# Reading side-chain replacements in a minibinder for a core-binding domain

The binder covers a long, acidic loop of its target, dotted with exposed hydrophobic side chains, along with parts of the neighboring helices. That target is a bacterial core-binding (CB) domain-containing protein.

Target sequence: MKPNATWINDWKIGISPALEATIANELLVFFTNFWNEQGLDNKSKTTRNRYANALHTLGGYLVEKAVSDNGLDKTTDELLFEYTDFDEGPLIYLDNEVWQSEVDMVCRKIHQYLKKKTNK

Starting minibinder: MKSFEQQFAELAARRPGYQFGREPLRPGEPERPIFRYRGQAIDLDELSEEDLRTFIRFLERRVAYYERYQQ

Predicted structure:
Amino acid sequence: MKPNATWINDWKIGISPALEATIANELLVFFTNFWNEQGLDNKSKTTRNRYANALHTLGGYLVEKAVSDNGLDKTTDELLFEYTDFDEGPLIYLDNEVWQSEVDMVCRKIHQYLKKKTNK
Amino acid sequence: MKSFEQQFAELAARRPGYQFGREPLRPGEPERPIFRYRGQAIDLDELSEEDLRTFIRFLERRVAYYERYQQ
């Protein structure tokens, strides 16, 4: 299921509800724009599921980082730039190469998208 | 035959952002074998032998991808 408002509740931790809500809503807007820019509505169900699962996982990771000591005072864009690179995303699934590879693939696409938004 | 630590040291040298070394987690504490995955500290002593082998295989694939597609 593509990015939607139900993801915000899935990402709640309870450490800083106001910050979590702010970051989660900004991530949902970003992921929705990314989904549309990648033309994912026109892809196979398998492809849409791979992107949706990876984005949902990444969002949860980023919300958790936003409320950690290392994430305080970072914007949503700064978190996205920090955790997506040209070759890989954050290490989330140490014990599942297939799932981690899907996260990395989506992060590589996000990295390209972020570079386009900054006119690089 | 390379030890696990030698394998991690070699992998860390091949991708910027990966680091491996023995370091204390806090001043005055015993040194631990730490692999730093882009700032995330992974204590290798906390991993089983099976998990260490899985992690090495995982890192090998990522380093190979990096080397193939870097500038």
């Amino acid at each position: 299921m593509k990015p939607n408002a139900t993801w915000i509740n899935d990402w709640k931790i309870g450490i800083s509800p106001a910050l979590e809500a702010t970051i989660a809503n900004e991530l949902l807007v970003f992921f929705t724009n990314f989904w549309n820019e990648q033309g994912l509505d026109n892809k196979s169900k398998t492809t849409r599921n791979r992107y949706a699962n990876a984005l949902h996982t990444l969002g949860g990771y980023l919300v958790e980082k936003a409320v950690s000591d290392n994430g305080l005072d970072k914007t949503t864009d700064e978190l996205l730039f920090e955790y997506t690179d040209f070759d890989e995303g954050p290490l989330i699934y140490l014990d599942n190469e297939v799932w981690q590879s899907e996260v990395d693939m989506v992060c590589r696409k996000i990295h390209q998208y972020l570079k386009k938004k900054t006119n690089k | 035959m390379k030890s696990f630590e030698q394998q991690f040291a070699e992998l860390a040298a091949r991708r910027p952002g990966y680091q491996f070394g023995r370091e204390p987690l806090r001043p005055g504490e015993p040194e631990r074998p730490i692999f730093r995955y882009r700032g995330q500290a992974i204590d290798l002593d906390e991993l089983s032998e099976e998990d260490l082998r899985t992690f090495i295989r995982f890192l090998e694939r990522r380093v190979a991808y990096y080397e193939r597609y870097q500038q």

All structures and outcomes here come from comparing computer predictions, and none is measured. Each trial alters the parent sequence, meaning the best design up to that point. The binder has 71 residues, so higher numbers always belong to the target; lower numbers are the binder's unless stated otherwise.

## The second helix and the strands beside it

Trial 1 makes the replacement F58Q, which is predicted to diminish binding. In the parent sequence, Phe58 extends from the second helix to rest against the target's Leu91, Glu97 and Gln100. The variant cannot be placed reliably, but a polar amide is probably a poor substitute against a leucine and the carbon stems of its neighbors.

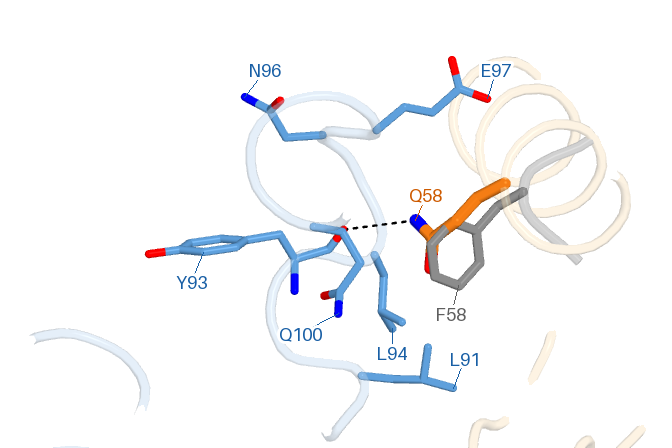
F58Q near target Leu91, Glu97 and Gln100, with the old side chain in gray, the new in orange and target residues in blue. In every panel, a dashed line is a polar contact in that particular model; only those that persist from model to model count as bonds in the text.

Trial 2 combines Y37R, R38K and Q70R, and computed binding goes up. On the second strand, Tyr37 hydrogen-bonds to target Glu88; Arg37 instead forms salt bridges with Asp85 and Glu88, keeps the hydrogen bond to the Gly89 backbone and reaches that of Tyr83. In the adjoining loop, Lys38 pairs with Asp85 where Arg38 paired with Glu88. Position 70 only grazes Phe86 in either form. Elsewhere, Gln40 gains contacts with the target's Tyr61, Pro90 and Leu91, while Arg57 loses its salt bridge to Glu97.

Extra positive charge beside the acidic loop is a plausible explanation, though no single replacement can take the credit. All three enter the parent sequence.

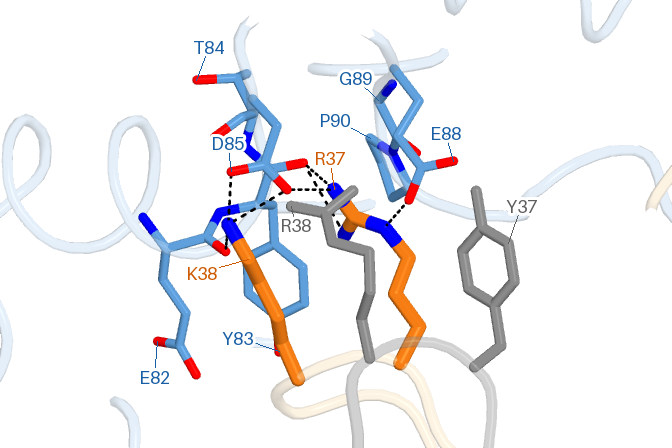
Y37R and R38K beside target Glu82, Tyr83, Asp85 and Glu88.

Trial 3, with F35L, Q40I and R62F, is predicted to destabilize the complex greatly. Phe35, Gln40 and Arg62 all touch target Leu91 in the parent sequence. Gln40 also hydrogen-bonds to target Tyr61, and Arg62 forms salt bridges with Glu88 and Asp104. No dependable structure emerges, but hydrophobic side chains at 40 and 62 could not supply those polar links.

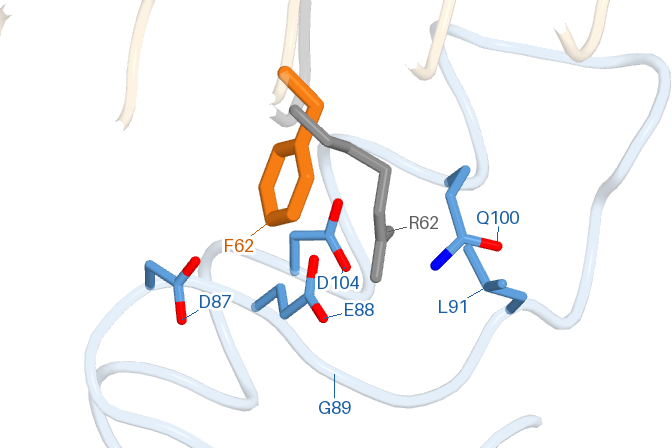
R62F, overlaid on the parent's pose, near target Glu88, Leu91 and Asp104.

## Around the target's Phe86

In trial 4, Y66I scores below the parent sequence. Tyr66, late in the second helix, lies against target Phe86 and Asp87, whereas isoleucine reaches only Asp87. The salt bridge from Arg37 to Asp85 also disappears. A flat ring probably meets Phe86 better than a short, branched side chain does.

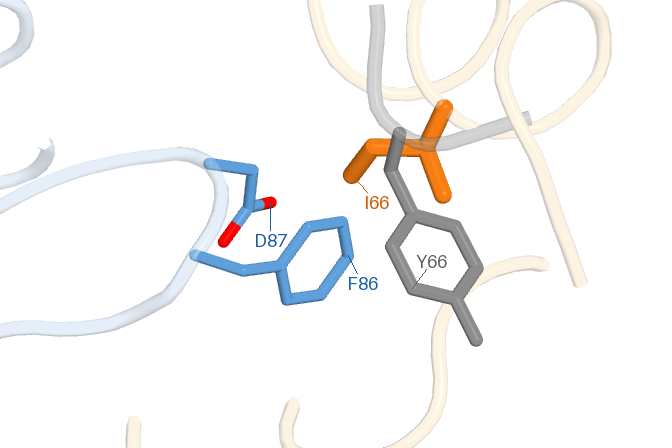
Y66I beside target Phe86 and Asp87.

Trial 5 introduces R70M, and computed binding drops steeply. Arg70, near the binder's C terminus, makes only glancing contact with target Phe86, and the variant's placement is uncertain. The contacts do not explain so large an effect.

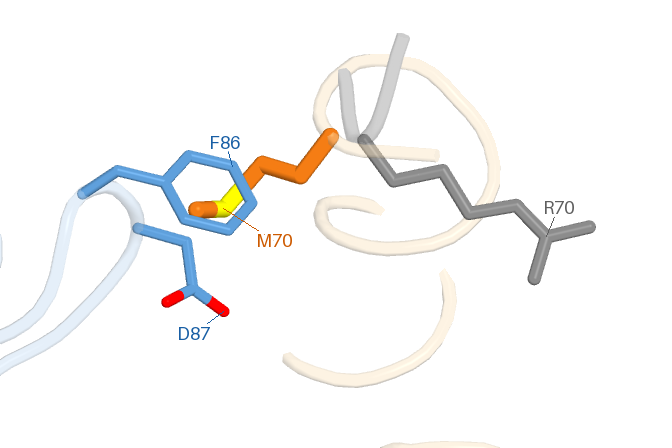
R70M, superimposed on the parent's pose, with target Phe86 and Asp87.

## The target's exposed leucines

With F55L in trial 6, predicted binding is essentially unchanged. Phe55, on the second helix, covers target Leu91 and Leu94. The smaller leucine hardly reaches them, but the binder's Leu59 now meets Leu91, which may compensate. The parent sequence keeps Phe55.

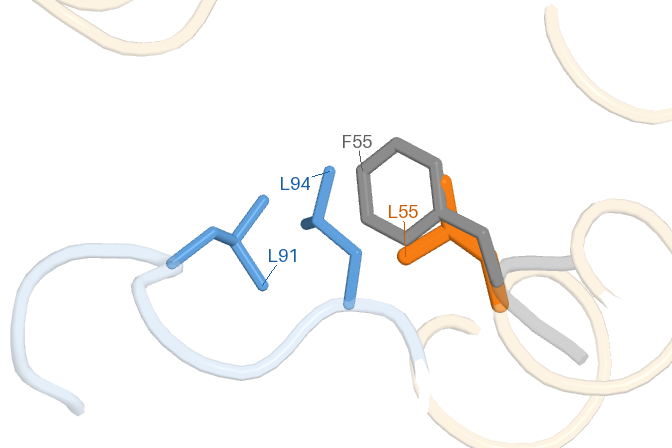
F55L facing target Leu91 and Leu94.

Trial 7 joins K38S, Q40M and L47F in a variant predicted to bind more weakly. Ser38 touches target Tyr83 but gives up the salt bridge to Asp85 and the hydrogen bond to the Glu82 backbone. Met40 lies against Leu91 and Leu94 without glutamine's hydrogen bonds, and Phe47 loses the loop contact that Leu47 makes with Leu94. The new packing apparently fails to repay these combined losses.

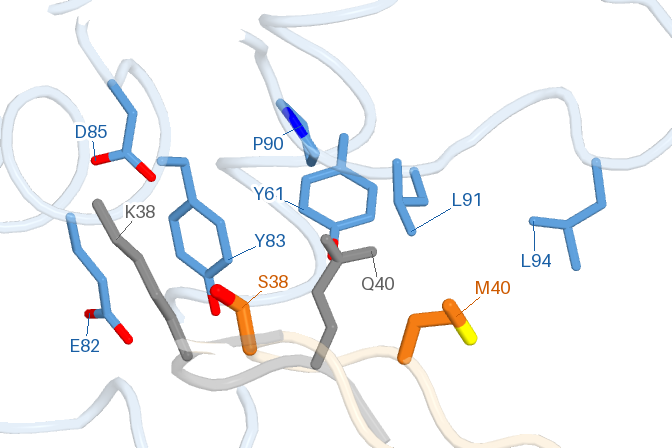
Q40M and K38S among target Tyr61, Tyr83, Asp85, Leu91 and Leu94.

## The acidic loop and its flanks

Trial 8 brings together R15M, F55N and R62Q, and scores far below the parent sequence. Arg15, in a binder loop, normally forms salt bridges with target Asp85, Asp87 and Glu88, while Arg62 pairs with Glu88 and Asp104. The variant has no trustworthy modelled arrangement. Removing those charges could matter, as could putting a polar asparagine against the target's leucines.

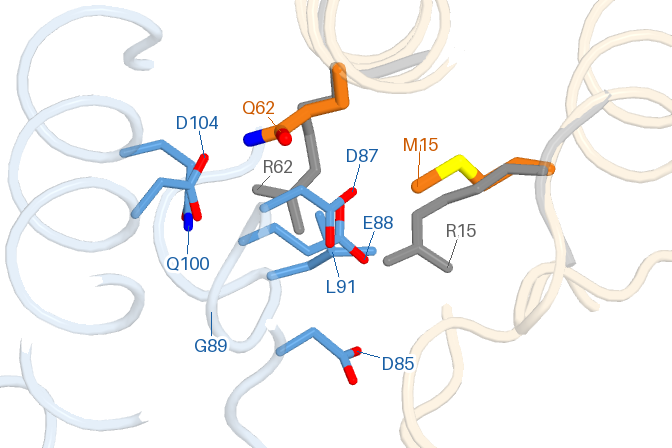
R62Q and R15M, set onto the parent's pose, with target Asp85, Asp87, Glu88 and Asp104.

Y18R, in trial 9, is predicted to diminish binding sharply. The loop residue Tyr18 leans against target Glu88 and hydrogen-bonds to it. Where arginine would sit is unclear, but the result suggests that positive charge cannot stand in for the fit of this ring and hydroxyl, even beside an acid.

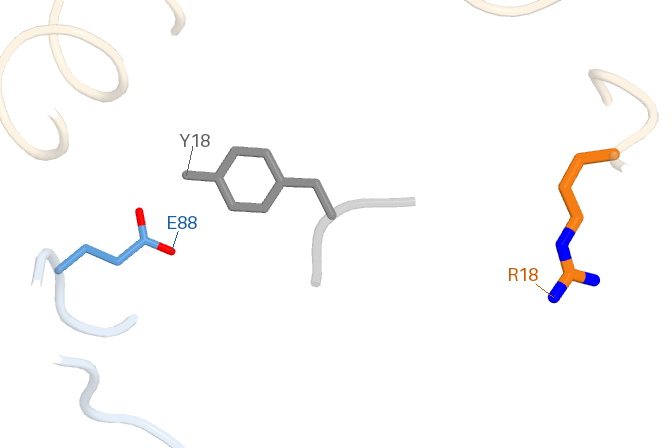
Y18R, overlaid on the parent's pose, next to target Glu88.

Trial 10 makes R15K, F58Y and R62K, and computed binding falls a long way. The prediction is too uncertain to assign new contacts. Lysine keeps arginine's charge but lacks its broad guanidinium group, which can span neighboring carboxylates such as those around target Glu88. That may be the cost here, although the added hydroxyl at 58 could contribute.

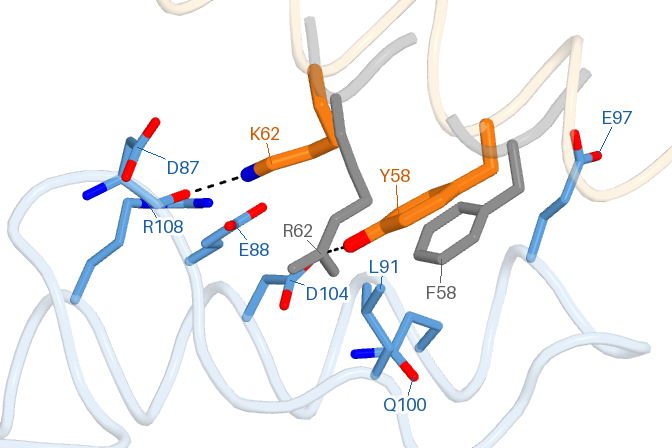
R62K and F58Y near target Glu88, Leu91, Gln100 and Asp104.

Trial 11 carries D51P, F55L and Y66H, and scores about level with the parent sequence. Proline, early in the second helix, removes a negative charge close to target Asp95. Leu55 touches Leu91 but no longer Leu94, and Leu59 again joins in. His66 keeps a ring against Phe86 and hydrogen-bonds to Asp87, consistent with a preference for rings there. Gains and losses may be cancelling, and none of these replacements is kept.

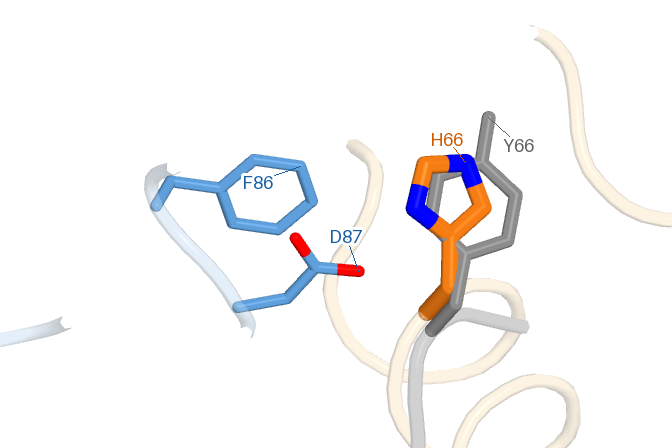
Y66H alongside target Phe86 and Asp87.

The R15N variant of trial 12 is predicted to bind more weakly. Its geometry is unresolved, but a short, neutral asparagine cannot reproduce the salt bridges from Arg15 to target Asp85, Asp87 and Glu88. Because this replacement comes alone, it is more direct evidence for Arg15 than the earlier combinations.

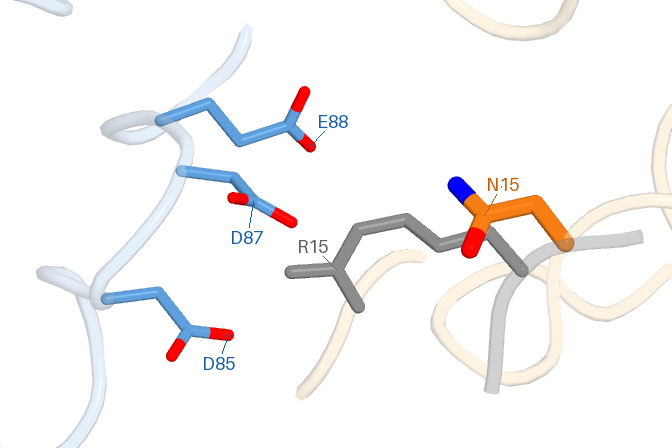
R15N opposite target Asp85, Asp87 and Glu88.

## Where helix meets helix

Trial 13 combines F58Y, R62Q and Y69F, which together are predicted to destabilize the complex. Tyr58 leaves target Glu97 and hydrogen-bonds to Asp104. Gln62 hydrogen-bonds to Glu88 and the Asp87 backbone, and Phe69 settles against Phe86, which Tyr69 only skims. Arg57 regains Glu97, but the salt bridges of Arg62 vanish, as does the one from Arg37 to Asp85. Neutral hydrogen bonds may be inadequate substitutes on so acidic a surface.

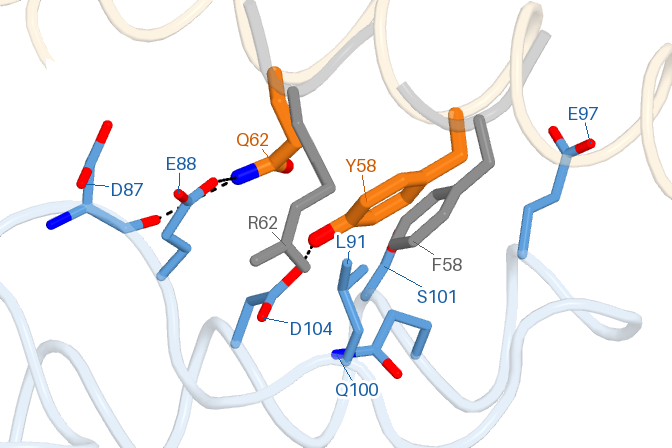
F58Y and R62Q with target Asp87, Glu88, Gln100 and Asp104.

Trial 14 tests Y65F, and computed binding goes down. Tyr65 lies against target Asp87 and Arg108 and hydrogen-bonds to the latter. Phenylalanine lacks only the hydroxyl, so losing that bond is the likely cause, though there is no reliable structure to confirm it.

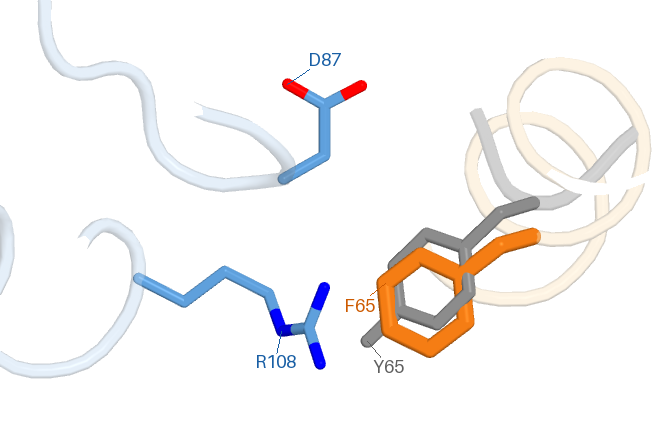
Y65F beside target Asp87 and Arg108.

Trial 15 makes F58I, which is predicted to boost binding greatly. Isoleucine keeps the contacts with target Glu97 and Gln100 but meets Leu94 in place of Leu91. The neighboring Arg57 recovers its salt bridge to Glu97, while Arg15 and Arg37 shed some packing and Arg37 loses its bond to the Tyr83 backbone. Given the glutamine and tyrosine variants, a compact, nonpolar side chain seems to suit this spot best. Ile58 joins the parent sequence.

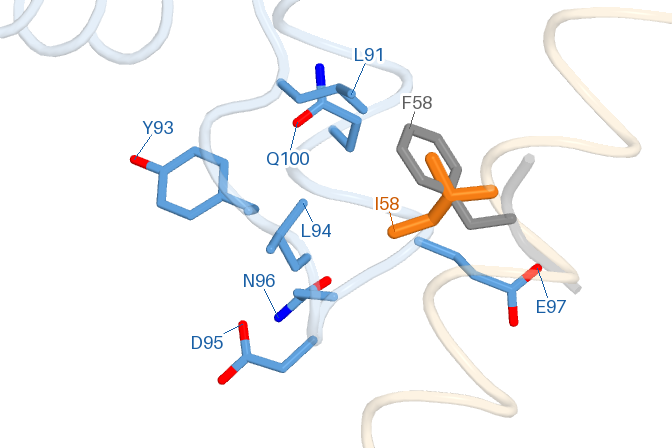
F58I among target Leu91, Leu94, Glu97 and Gln100.

In trial 16, R62A scores far below this updated parent sequence. Alanine merely brushes target Asp87 and Glu88. Gone are the salt bridges to Glu88 and Asp104, the hydrogen bond to the Gly89 backbone and this position's contact with Leu91. This isolates Arg62, which probably matters because it engages the target's loop and helix at once.

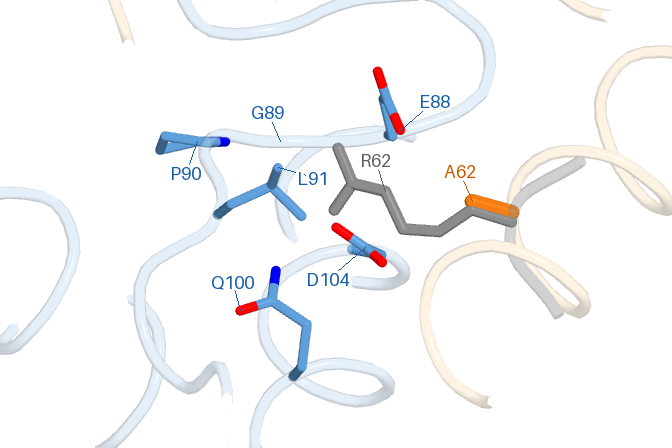
R62A facing target Glu88, Gly89, Leu91 and Asp104.

Trial 17 introduces F35Y, G39Y and Y65H, giving a variant predicted to bind much more weakly. Tyr35 still touches target Leu91. Tyr39 reaches the target's Asn70, Glu82 and Tyr83 and hydrogen-bonds to Glu82, where glycine makes little contact. His65 stays against Asp87 and Arg108 but loses the hydrogen bond, and Arg37 lets go of the Gly89 backbone. The loss at 65 echoes Y65F, and replacing a flexible loop glycine may add strain, but these effects cannot be separated.

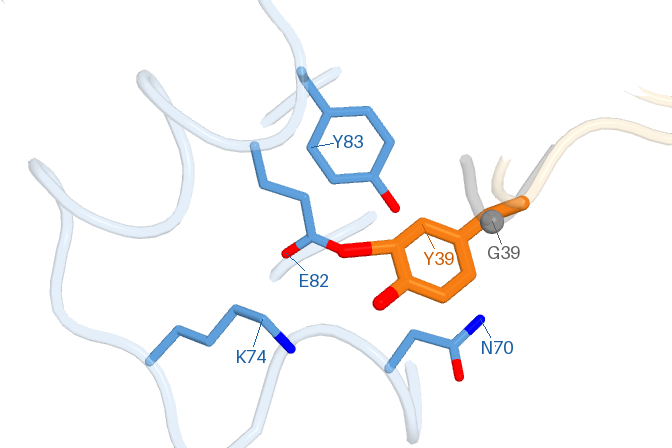
G39Y near target Asn70, Glu82 and Tyr83.

## The interface as a whole

The best design carries Y37R, R38K, F58I and Q70R, and is predicted to bind far more tightly than the start, with a confidently modelled interface.

Final sequence: MKSFEQQFAELAARRPGYQFGREPLRPGEPERPIFRRKGQAIDLDELSEEDLRTFIRILERRVAYYERYRQ

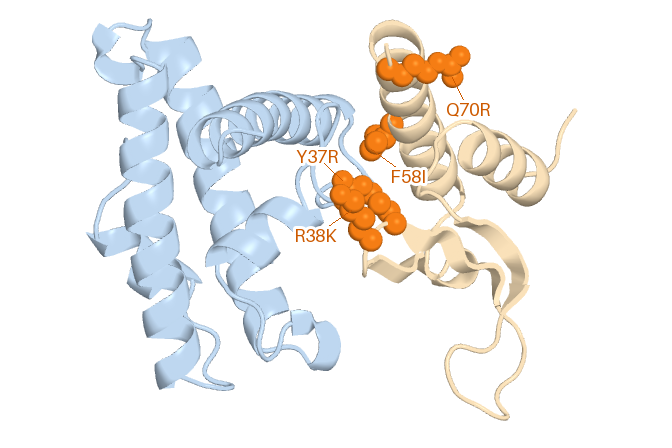
The final complex, with the target in pale blue, the binder in pale orange and side chains that differ from the start as orange spheres.

The predictions favor a binder that surrounds the target's acidic loop with well-placed positive charges. Arg15 and Arg62 have the most direct support, while Arg37, Lys38 and Arg70 are favored as a group, with the role of Arg70 unexplained. Tyrosine is preferred at 18 and 65, where it hydrogen-bonds to target Glu88 and Arg108 respectively, and a ring at 66 appears to suit Phe86.

Over target Leu91 and Leu94, the favored design places nonpolar side chains at 35, 42, 47 and 55, with Gln40 bonding to the backbone. Position 55 accepts phenylalanine or leucine, whereas 58 does best with isoleucine. The predictions argue against shortening or neutralizing Arg15 and Arg62, making 58 polar, removing the hydroxyl at 65, placing methionine at 70, or trading Tyr18 for more positive charge.